User: The target is a DUF3558 domain-containing protein from Dactylosporangium.

Target sequence: MTLRTAVLSASVLLALAGCGDDPSGQAQQAETKRNGGLYDAVDVCGLATDDQLKAALGEAPGTKERRDTDSLKACAVDGASGDFYLFMVLVRPSMGAAQQVAYDKNAAKDAKSIDATTFSSVSDGEAHVETANGELVVRVSLVYYQDGGSITDGPAVVGRLHTLLGAITRKT

Starting binder: QEEEELREKVQKALKKLEELIPKVGKKGRSAFYSLLQFLKGEEDPVLALETIKFYIFLLKRALRRQEKKKQQ

This is the structural model for those sequences.
């Protein structure tokens, strides 16, 4: 049991495995947009219309719940069926947005690049798209938590989430 | 110091998260274990703690929704 507690400390060294990688992991265009101050005032639940949420979810949105902290702001949106939710997340990372996205992509294992600052990943119960946008990281995820739902068409789900990600990015 | 206390909070929160995940159904377990992958490379303990607390919130919400469905 204590070995699991120490794993976080030991896994820090895996973040250095790419020390020969391109230092331009800072996306130049993403780093020139100064939108970090927007984080303090933003309501993440207000960054998408119900029509945009419906398009991403594949059904009408249900209840929205906002969770705001110092580095992470989230909106969790139920599907009307109650079998899953979608969440929109803004992160203000200490290491810089492009570097945070690169670490997140590496952690995901099955991640696929969409462009220089954007990746997706898909598993049995979760689909995720993520991008660096100026000083902020933007994430959109869809999670099935009941046995009645699953991701059977990963590319289609990723496409819907990517469209929503674009809509959020234009407002941040 | 302060960072050491924060890393202890991360470990406690992670343990709580790991205790909650088995309580959801098979698909929920798969989804939340996939979400845990994003914590693997996180070196910022503030962001890690906030992310874990958000996942705990989602799990508790999932369990509440499952209970409501059983009352149908």
């Amino acid at each position: 049991m204590t070995l699991r507690t120490a794993v976080l400390s030991a896994s820090v060294l895996l973040a250095l495995a790419g020390c020969g990688d391109d230092p331009s992991g800072q996306a130049q265009q993403a780093e020139t947009k100064r939108n970090g101050g927007l984080y303090d005032a933003v309501d993440v639940c207000g960054l998408a219309t119900d029509d945009q949420l419906k398009a991403a979810l594949g059904e009408a949105p249900g209840t929205k719940e906002r969770r705001d902290t110092d580095s992470l702001k989230a909106c969790a949106v139920d599907g009307a069926s109650g079998d899953f939710y979608l969440f929109m997340v803004l992160v203000r990372p200490s290491m810089g947005a492009a570097q945070q996205v690169a670490y997140d992509k590496n952690a995901a294992k099955d991640a696929k690049s969409i462009d220089a600052t954007t990746f997706s990943s898909v598993s049995d119960g979760e689909a995720h798209v993520e991008t660096a946008n100026g000083e902020l990281v933007v994430r959109v995820s869809l999670v099935y938590y009941q046995d009645g739902g699953s991701i059977t068409d990963g590319p289609a789900v990723v496409g819907r989430l990517h469209t929503l990600l674009g809509a959020i990015t234009r407002k941040t | 110091q302060e960072e050491e206390e924060l890393r202890e909070k991360v470990q406690k929160a992670l343990k709580k998260l790991e205790e909650l995940i088995p309580k959801v159904g098979k698909k929920g377990r798969s989804a939340f274990y996939s979400l845990l992958q994003f914590l693997k490379g996180e070196e910022d303990p503030v962001l890690a703690l906030e992310t874990i607390k958000f996942y705990i919130f989602l799990l508790k919400r999932a369990l509440r929704r499952q209970e409501k469905k059983k009352q149908q």

Advisor: All structures and binding effects here are model predictions, with nothing measured experimentally.

User: What do the binder substitutions K27->E, L58->T and R65->V do?

Advisor: Predicted binding is far weaker, with no reliable placement. The mutant shortens L58, which lay against target Y85 and F87, and removes R65's charge pairing with target D78. E27 may also repel target D147.

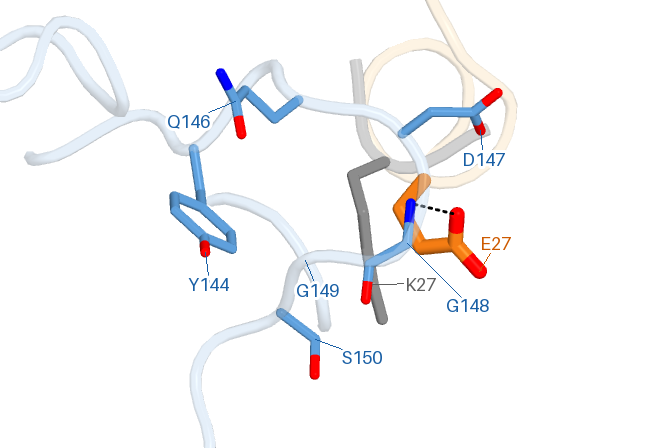
K27->E near target Q146, D147 and S150, with the old side chain gray, the new orange and the target blue. These views use one predicted model apiece and draw its polar contacts as dashes; a bond that most other predictions lack is treated as absent in the text.

User: And S30->P, A31->V and Q66->Y?

Advisor: They are predicted to diminish binding greatly, leaving the pose uncertain. Proline may distort binder helix 2, while valine adds bulk where A31 met target G125.

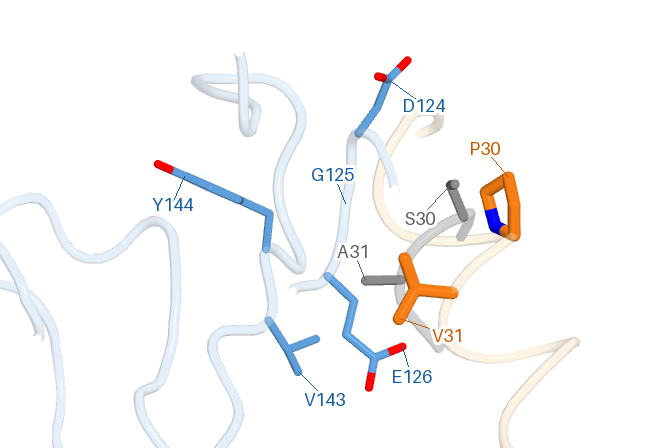
A31->V and S30->P beside target D124, G125 and E126.

User: What about K26->G, S34->N and Q37->E?

Advisor: Predicted binding is much weaker. G26 keeps the backbone hydrogen bond to target D147, but N34 loses serine's bond to target S123, and neighboring L35 leaves target F87 and E126.

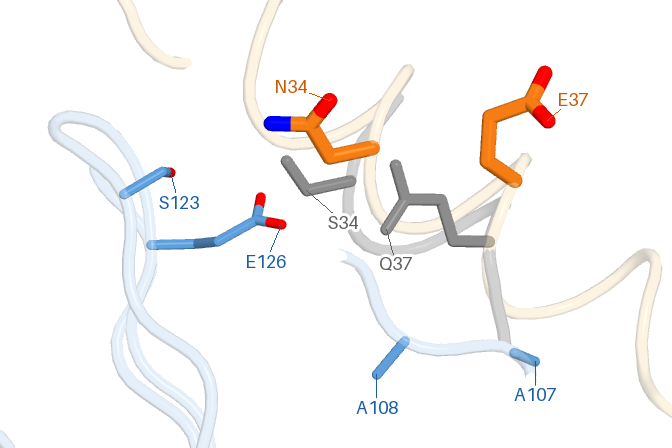
S34->N and Q37->E with target A107, A108, S123 and E126.

User: Q11->E, G25->H and A31->P?

Advisor: This mutant has far weaker predicted binding. Although P31 reaches target V143, binder K26 and K27 both lose their backbone hydrogen bonds to target D147.

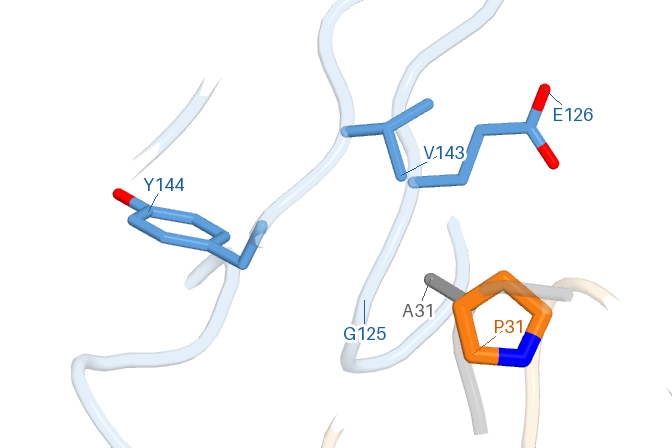
A31->P near target G125 and V143.

User: How do K26->R, D44->E and L47->H fare?

Advisor: Binding is predicted to be much weaker, in a different pose. E44 still bonds to target S94, but where leucine touched target S71, L72 and V91, H47 retains only L72.

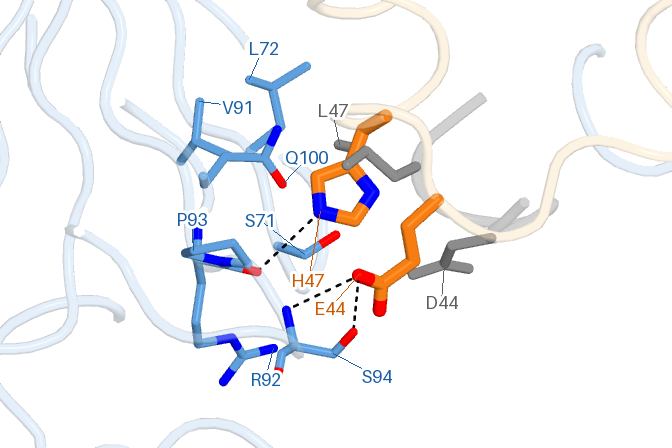
L47->H and D44->E among target L72, V91 and S94.

User: G41->H, D44->E and F54->R?

Advisor: These are predicted to diminish binding sharply, and no dependable pose emerges. F54 sat among target R67, L72, A74 and F87, a largely nonpolar patch whose arginine may repel another.

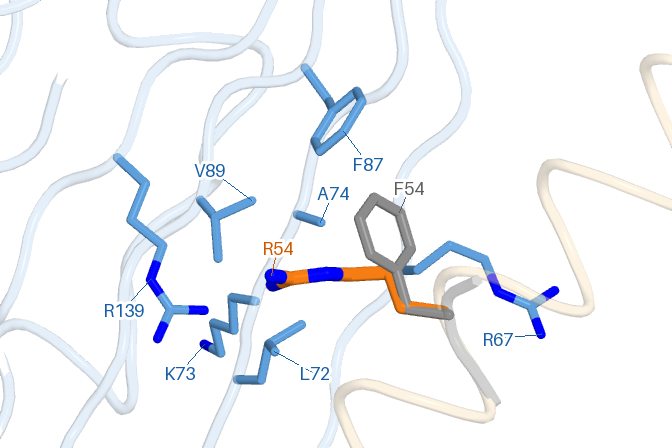
F54->R overlaid on the earlier pose, with target R67, L72 and F87.

User: What happens with G28->M, K40->L and A62->M?

Advisor: Predicted binding is far weaker. Both methionines add packing around target Y145, yet binder K27 and L58 lose backbone hydrogen bonds to target D147 and Y85, respectively. The bulk may disturb the fit.

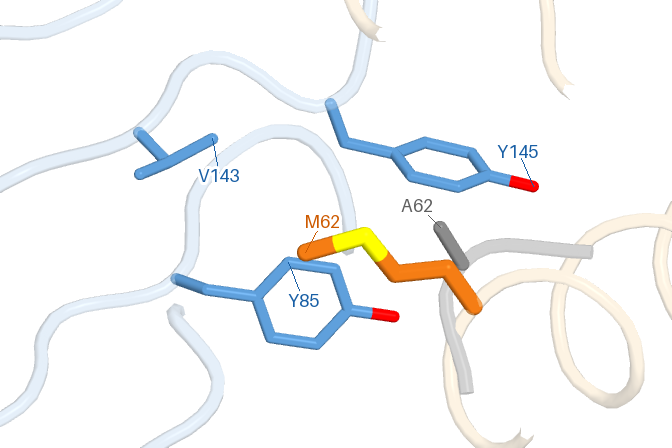
A62->M beside target Y85, V143 and Y145.

User: K27->M, S30->L and A31->H?

Advisor: Much weaker binding is predicted. H31 gains a hydrogen bond to target E126, but position 27 lets go of target D147, and binder S34 and L35 lose contacts too.

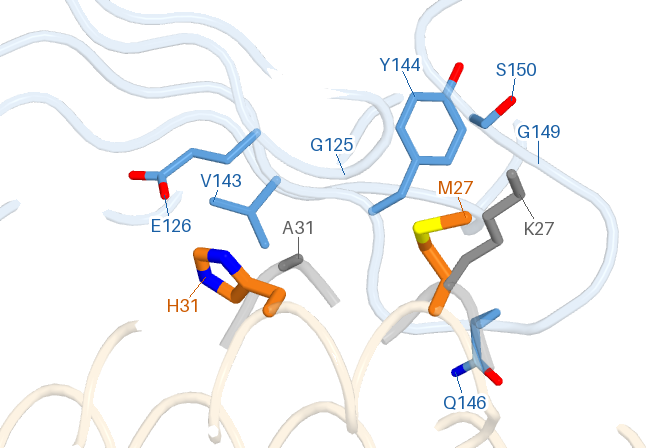
K27->M and A31->H near target G125, E126 and Y144.

User: And A31->E, D44->T and F54->I?

Advisor: Predicted binding is weaker, and the binder sits differently. I54 keeps most of phenylalanine's partners, but T44 loses the bond to target S94. E31 leaves target G125, perhaps repelled by the flanking acids.

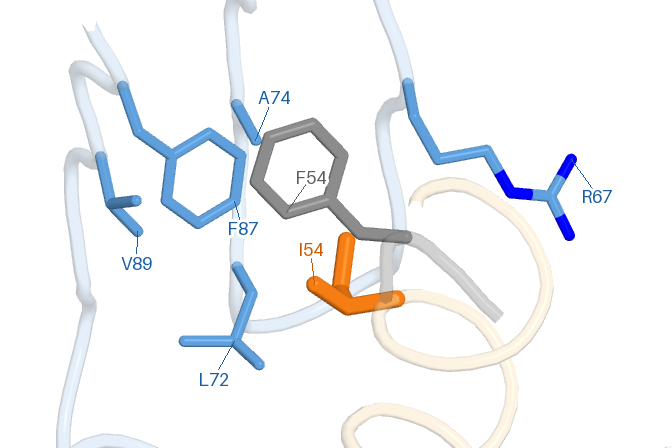
F54->I among target R67, L72 and F87.

User: Q11->E, A31->Y and K40->R?

Advisor: They are predicted to diminish binding greatly, with no clear placement. Binder Q11 and K40 made little or no contact, so tyrosine crowding target G125 is a plausible cause.

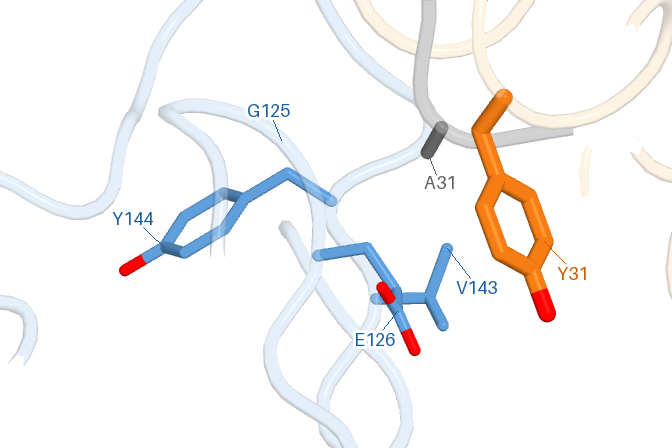
A31->Y beside target G125, E126 and V143.

User: What about A31->P, S34->N and F54->L?

Advisor: Predicted binding is far weaker, so the starting binder remains the working design. The pose shifts: P31 moves to target Y144 and Y145, N34 bonds to target K109 and S121, and L54 lacks phenylalanine's contacts with target L72 and F87.

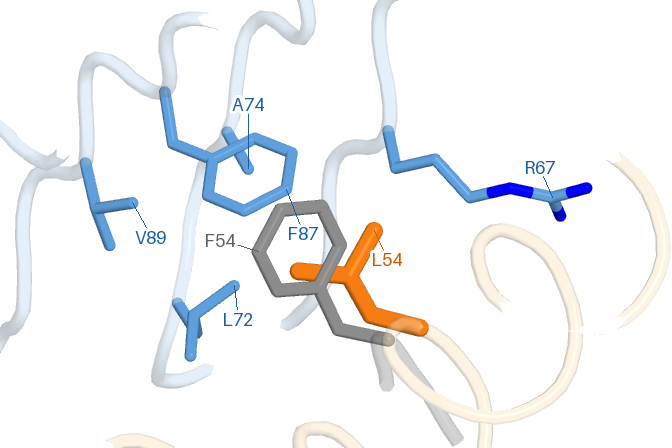
F54->L with target R67, L72, A74 and F87.

User: F32->Y, K53->Q and F54->L?

Advisor: Predicted binding is stronger, and this mutant becomes the working design. F32 only grazed the target, whereas Y32, with its added hydroxyl, hydrogen-bonds to target Y85. L54 fits against target L72, A74 and F87, Q53 makes little contact, and binder R64 gains a salt bridge to target E65. The new bonds may help, though no substitution is isolated.

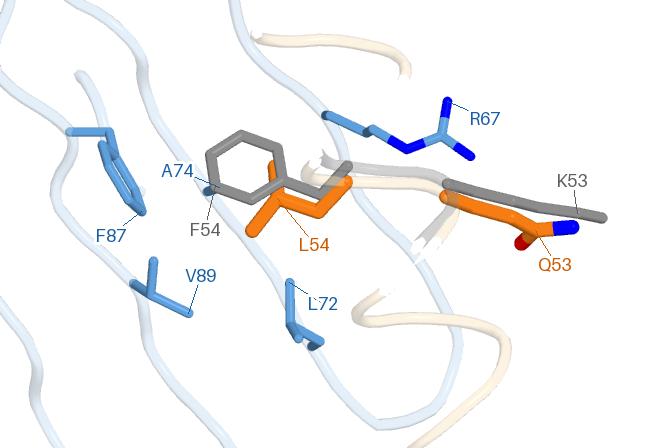
F54->L and K53->Q near target R67, L72 and F87.

User: How about A31->I, F38->Y and E50->L?

Advisor: Against the new working design, predicted binding is far weaker and the pose unresolved. Leucine cannot replace E50's hydrogen bonds to target T69 and S71. Tyrosine's hydroxyl may also fit poorly where F38 met target D104 and A108.

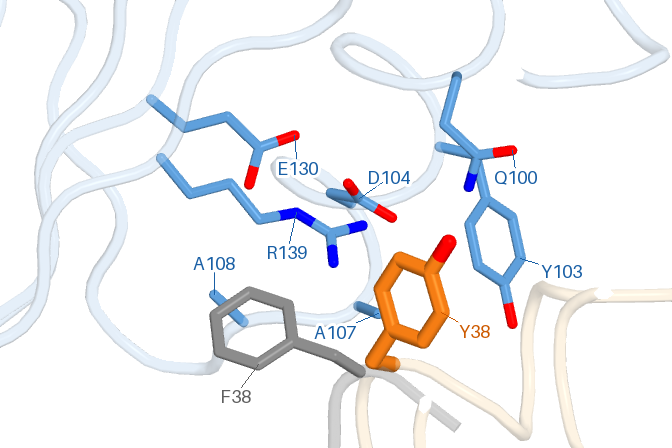
F38->Y overlaid on the earlier pose, with target D104, A107 and A108.

User: E19->R, K26->G and L47->K?

Advisor: Together they are predicted to boost binding, and all three enter the working design. L47 touched target V91; K47 lies against target S71 and S94 and hydrogen-bonds to the backbone of target R92 and P93, whose carbonyls plausibly suit its amine. R19 and G26 make little or no contact, but the pose shifts, so credit remains uncertain.

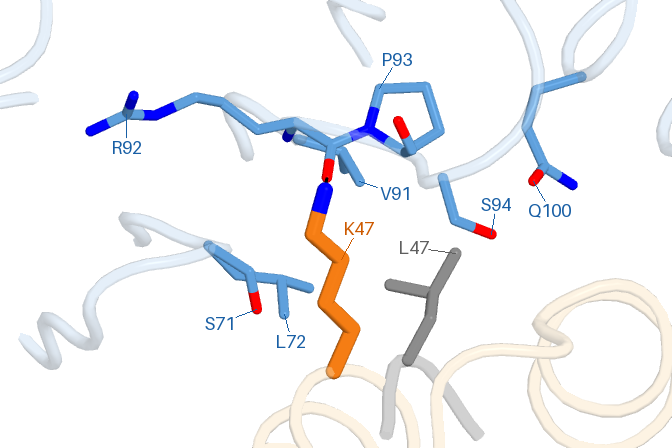
L47->K among target S71, R92, P93 and S94.

User: What do L35->M, K47->L and K69->R do?

Advisor: Predicted binding becomes much weaker, even though M35 meets target F87 and R69 pairs with target D147. Restoring leucine removes the bonds to target R92 and P93, which supports a role for K47 without isolating it.

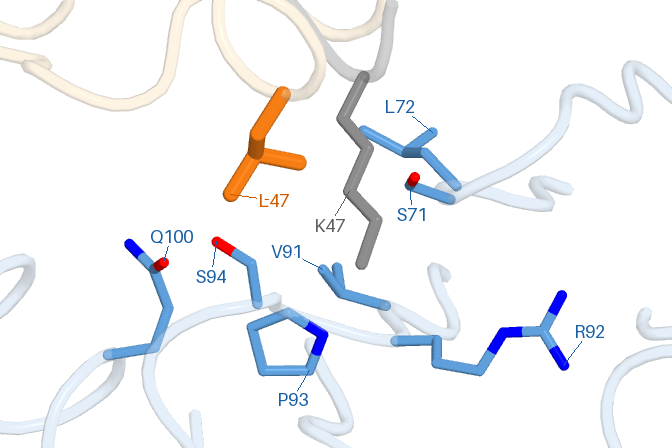
K47->L near target V91, R92, P93 and Q100.

User: V24->L, G41->K and A48->K?

Advisor: These are predicted to diminish binding sharply. The binder docks differently, and none of the new residues holds a steady contact. G41's backbone bonded to target Y103, a close approach that lysine may obstruct.

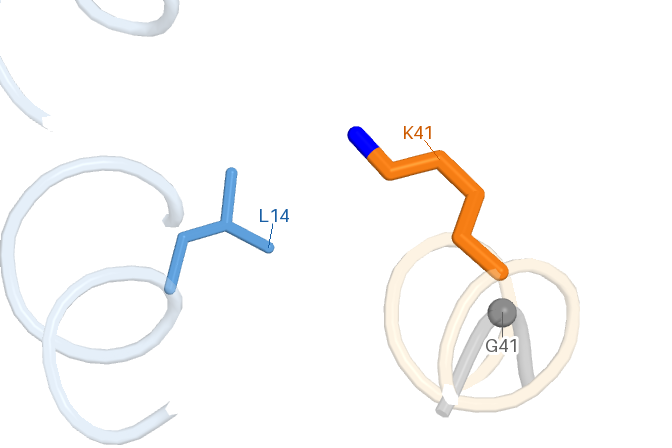
G41->K near target L14, with the old binder overlaid on the new pose.

User: And A31->P, L35->M and G41->K?

Advisor: Far weaker binding is predicted, again in another pose. Position 31 leaves target E126 and V143, and the bond to target Y103 disappears. Proline and lysine may each unsettle binder helix 2.

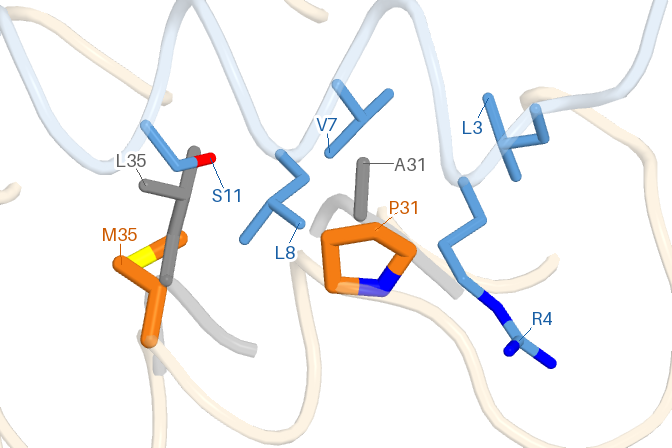
A31->P and L35->M near target L3, R4 and V7, with the old binder overlaid on the new pose.

User: D44->T, K47->N and R61->Y?

Advisor: Predicted binding is much weaker, without a trustworthy pose. Tyrosine cannot reproduce R61's salt bridges to target E65 and D78, and asparagine may be too short for K47's hydrogen bonds.

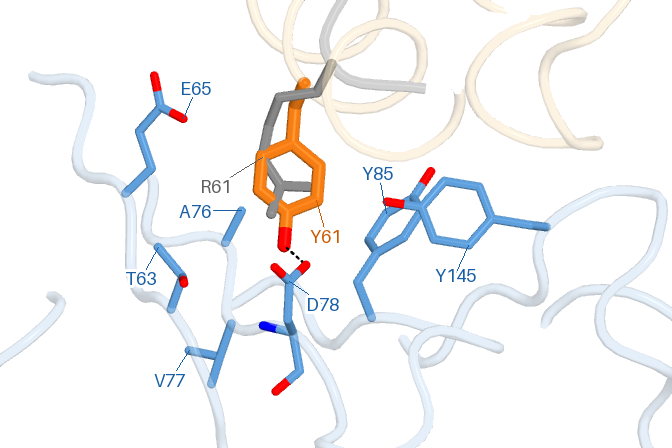
R61->Y beside target E65, D78 and Y145.

User: Which design comes out best?

Advisor: The working design carrying E19->R, K26->G, F32->Y, L47->K, K53->Q and F54->L, whose predicted binding is far stronger than the starting binder's.

Final sequence: QEEEELREKVQKALKKLERLIPKVGGKGRSAYYSLLQFLKGEEDPVKALETIQLYIFLLKRALRRQEKKKQQ

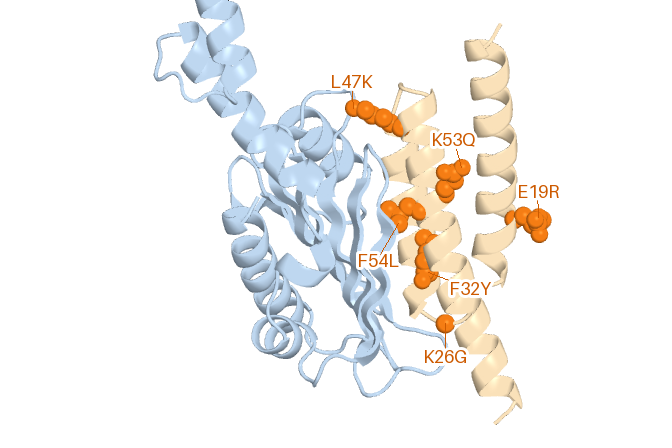
The final complex, with the target pale blue, the binder pale orange and substituted side chains as orange spheres.

User: What does this target want from a binder?

Advisor: The predictions favor a nonpolar center ringed by polar contacts, though grouped substitutions make individual roles inferences. On binder helix 3, hydrophobic L54 and L58 cover target L72, A74, Y85 and F87. Around them, positive R61 pairs with target E65 and D78, E50 bonds to target T69 and S71, and the long K47 reaches the target backbone at R92 and P93.

On helix 2, they favor positive K27 by target D124, small A31, hydrogen-bonding Y32 at target Y85, aromatic F38 against target A108 and H128, and glycine at 41. They argue against proline, bulk or acid at binder position 31, lysine at 41, arginine at 54, and giving up the polar bonds at 47, 50 and 61.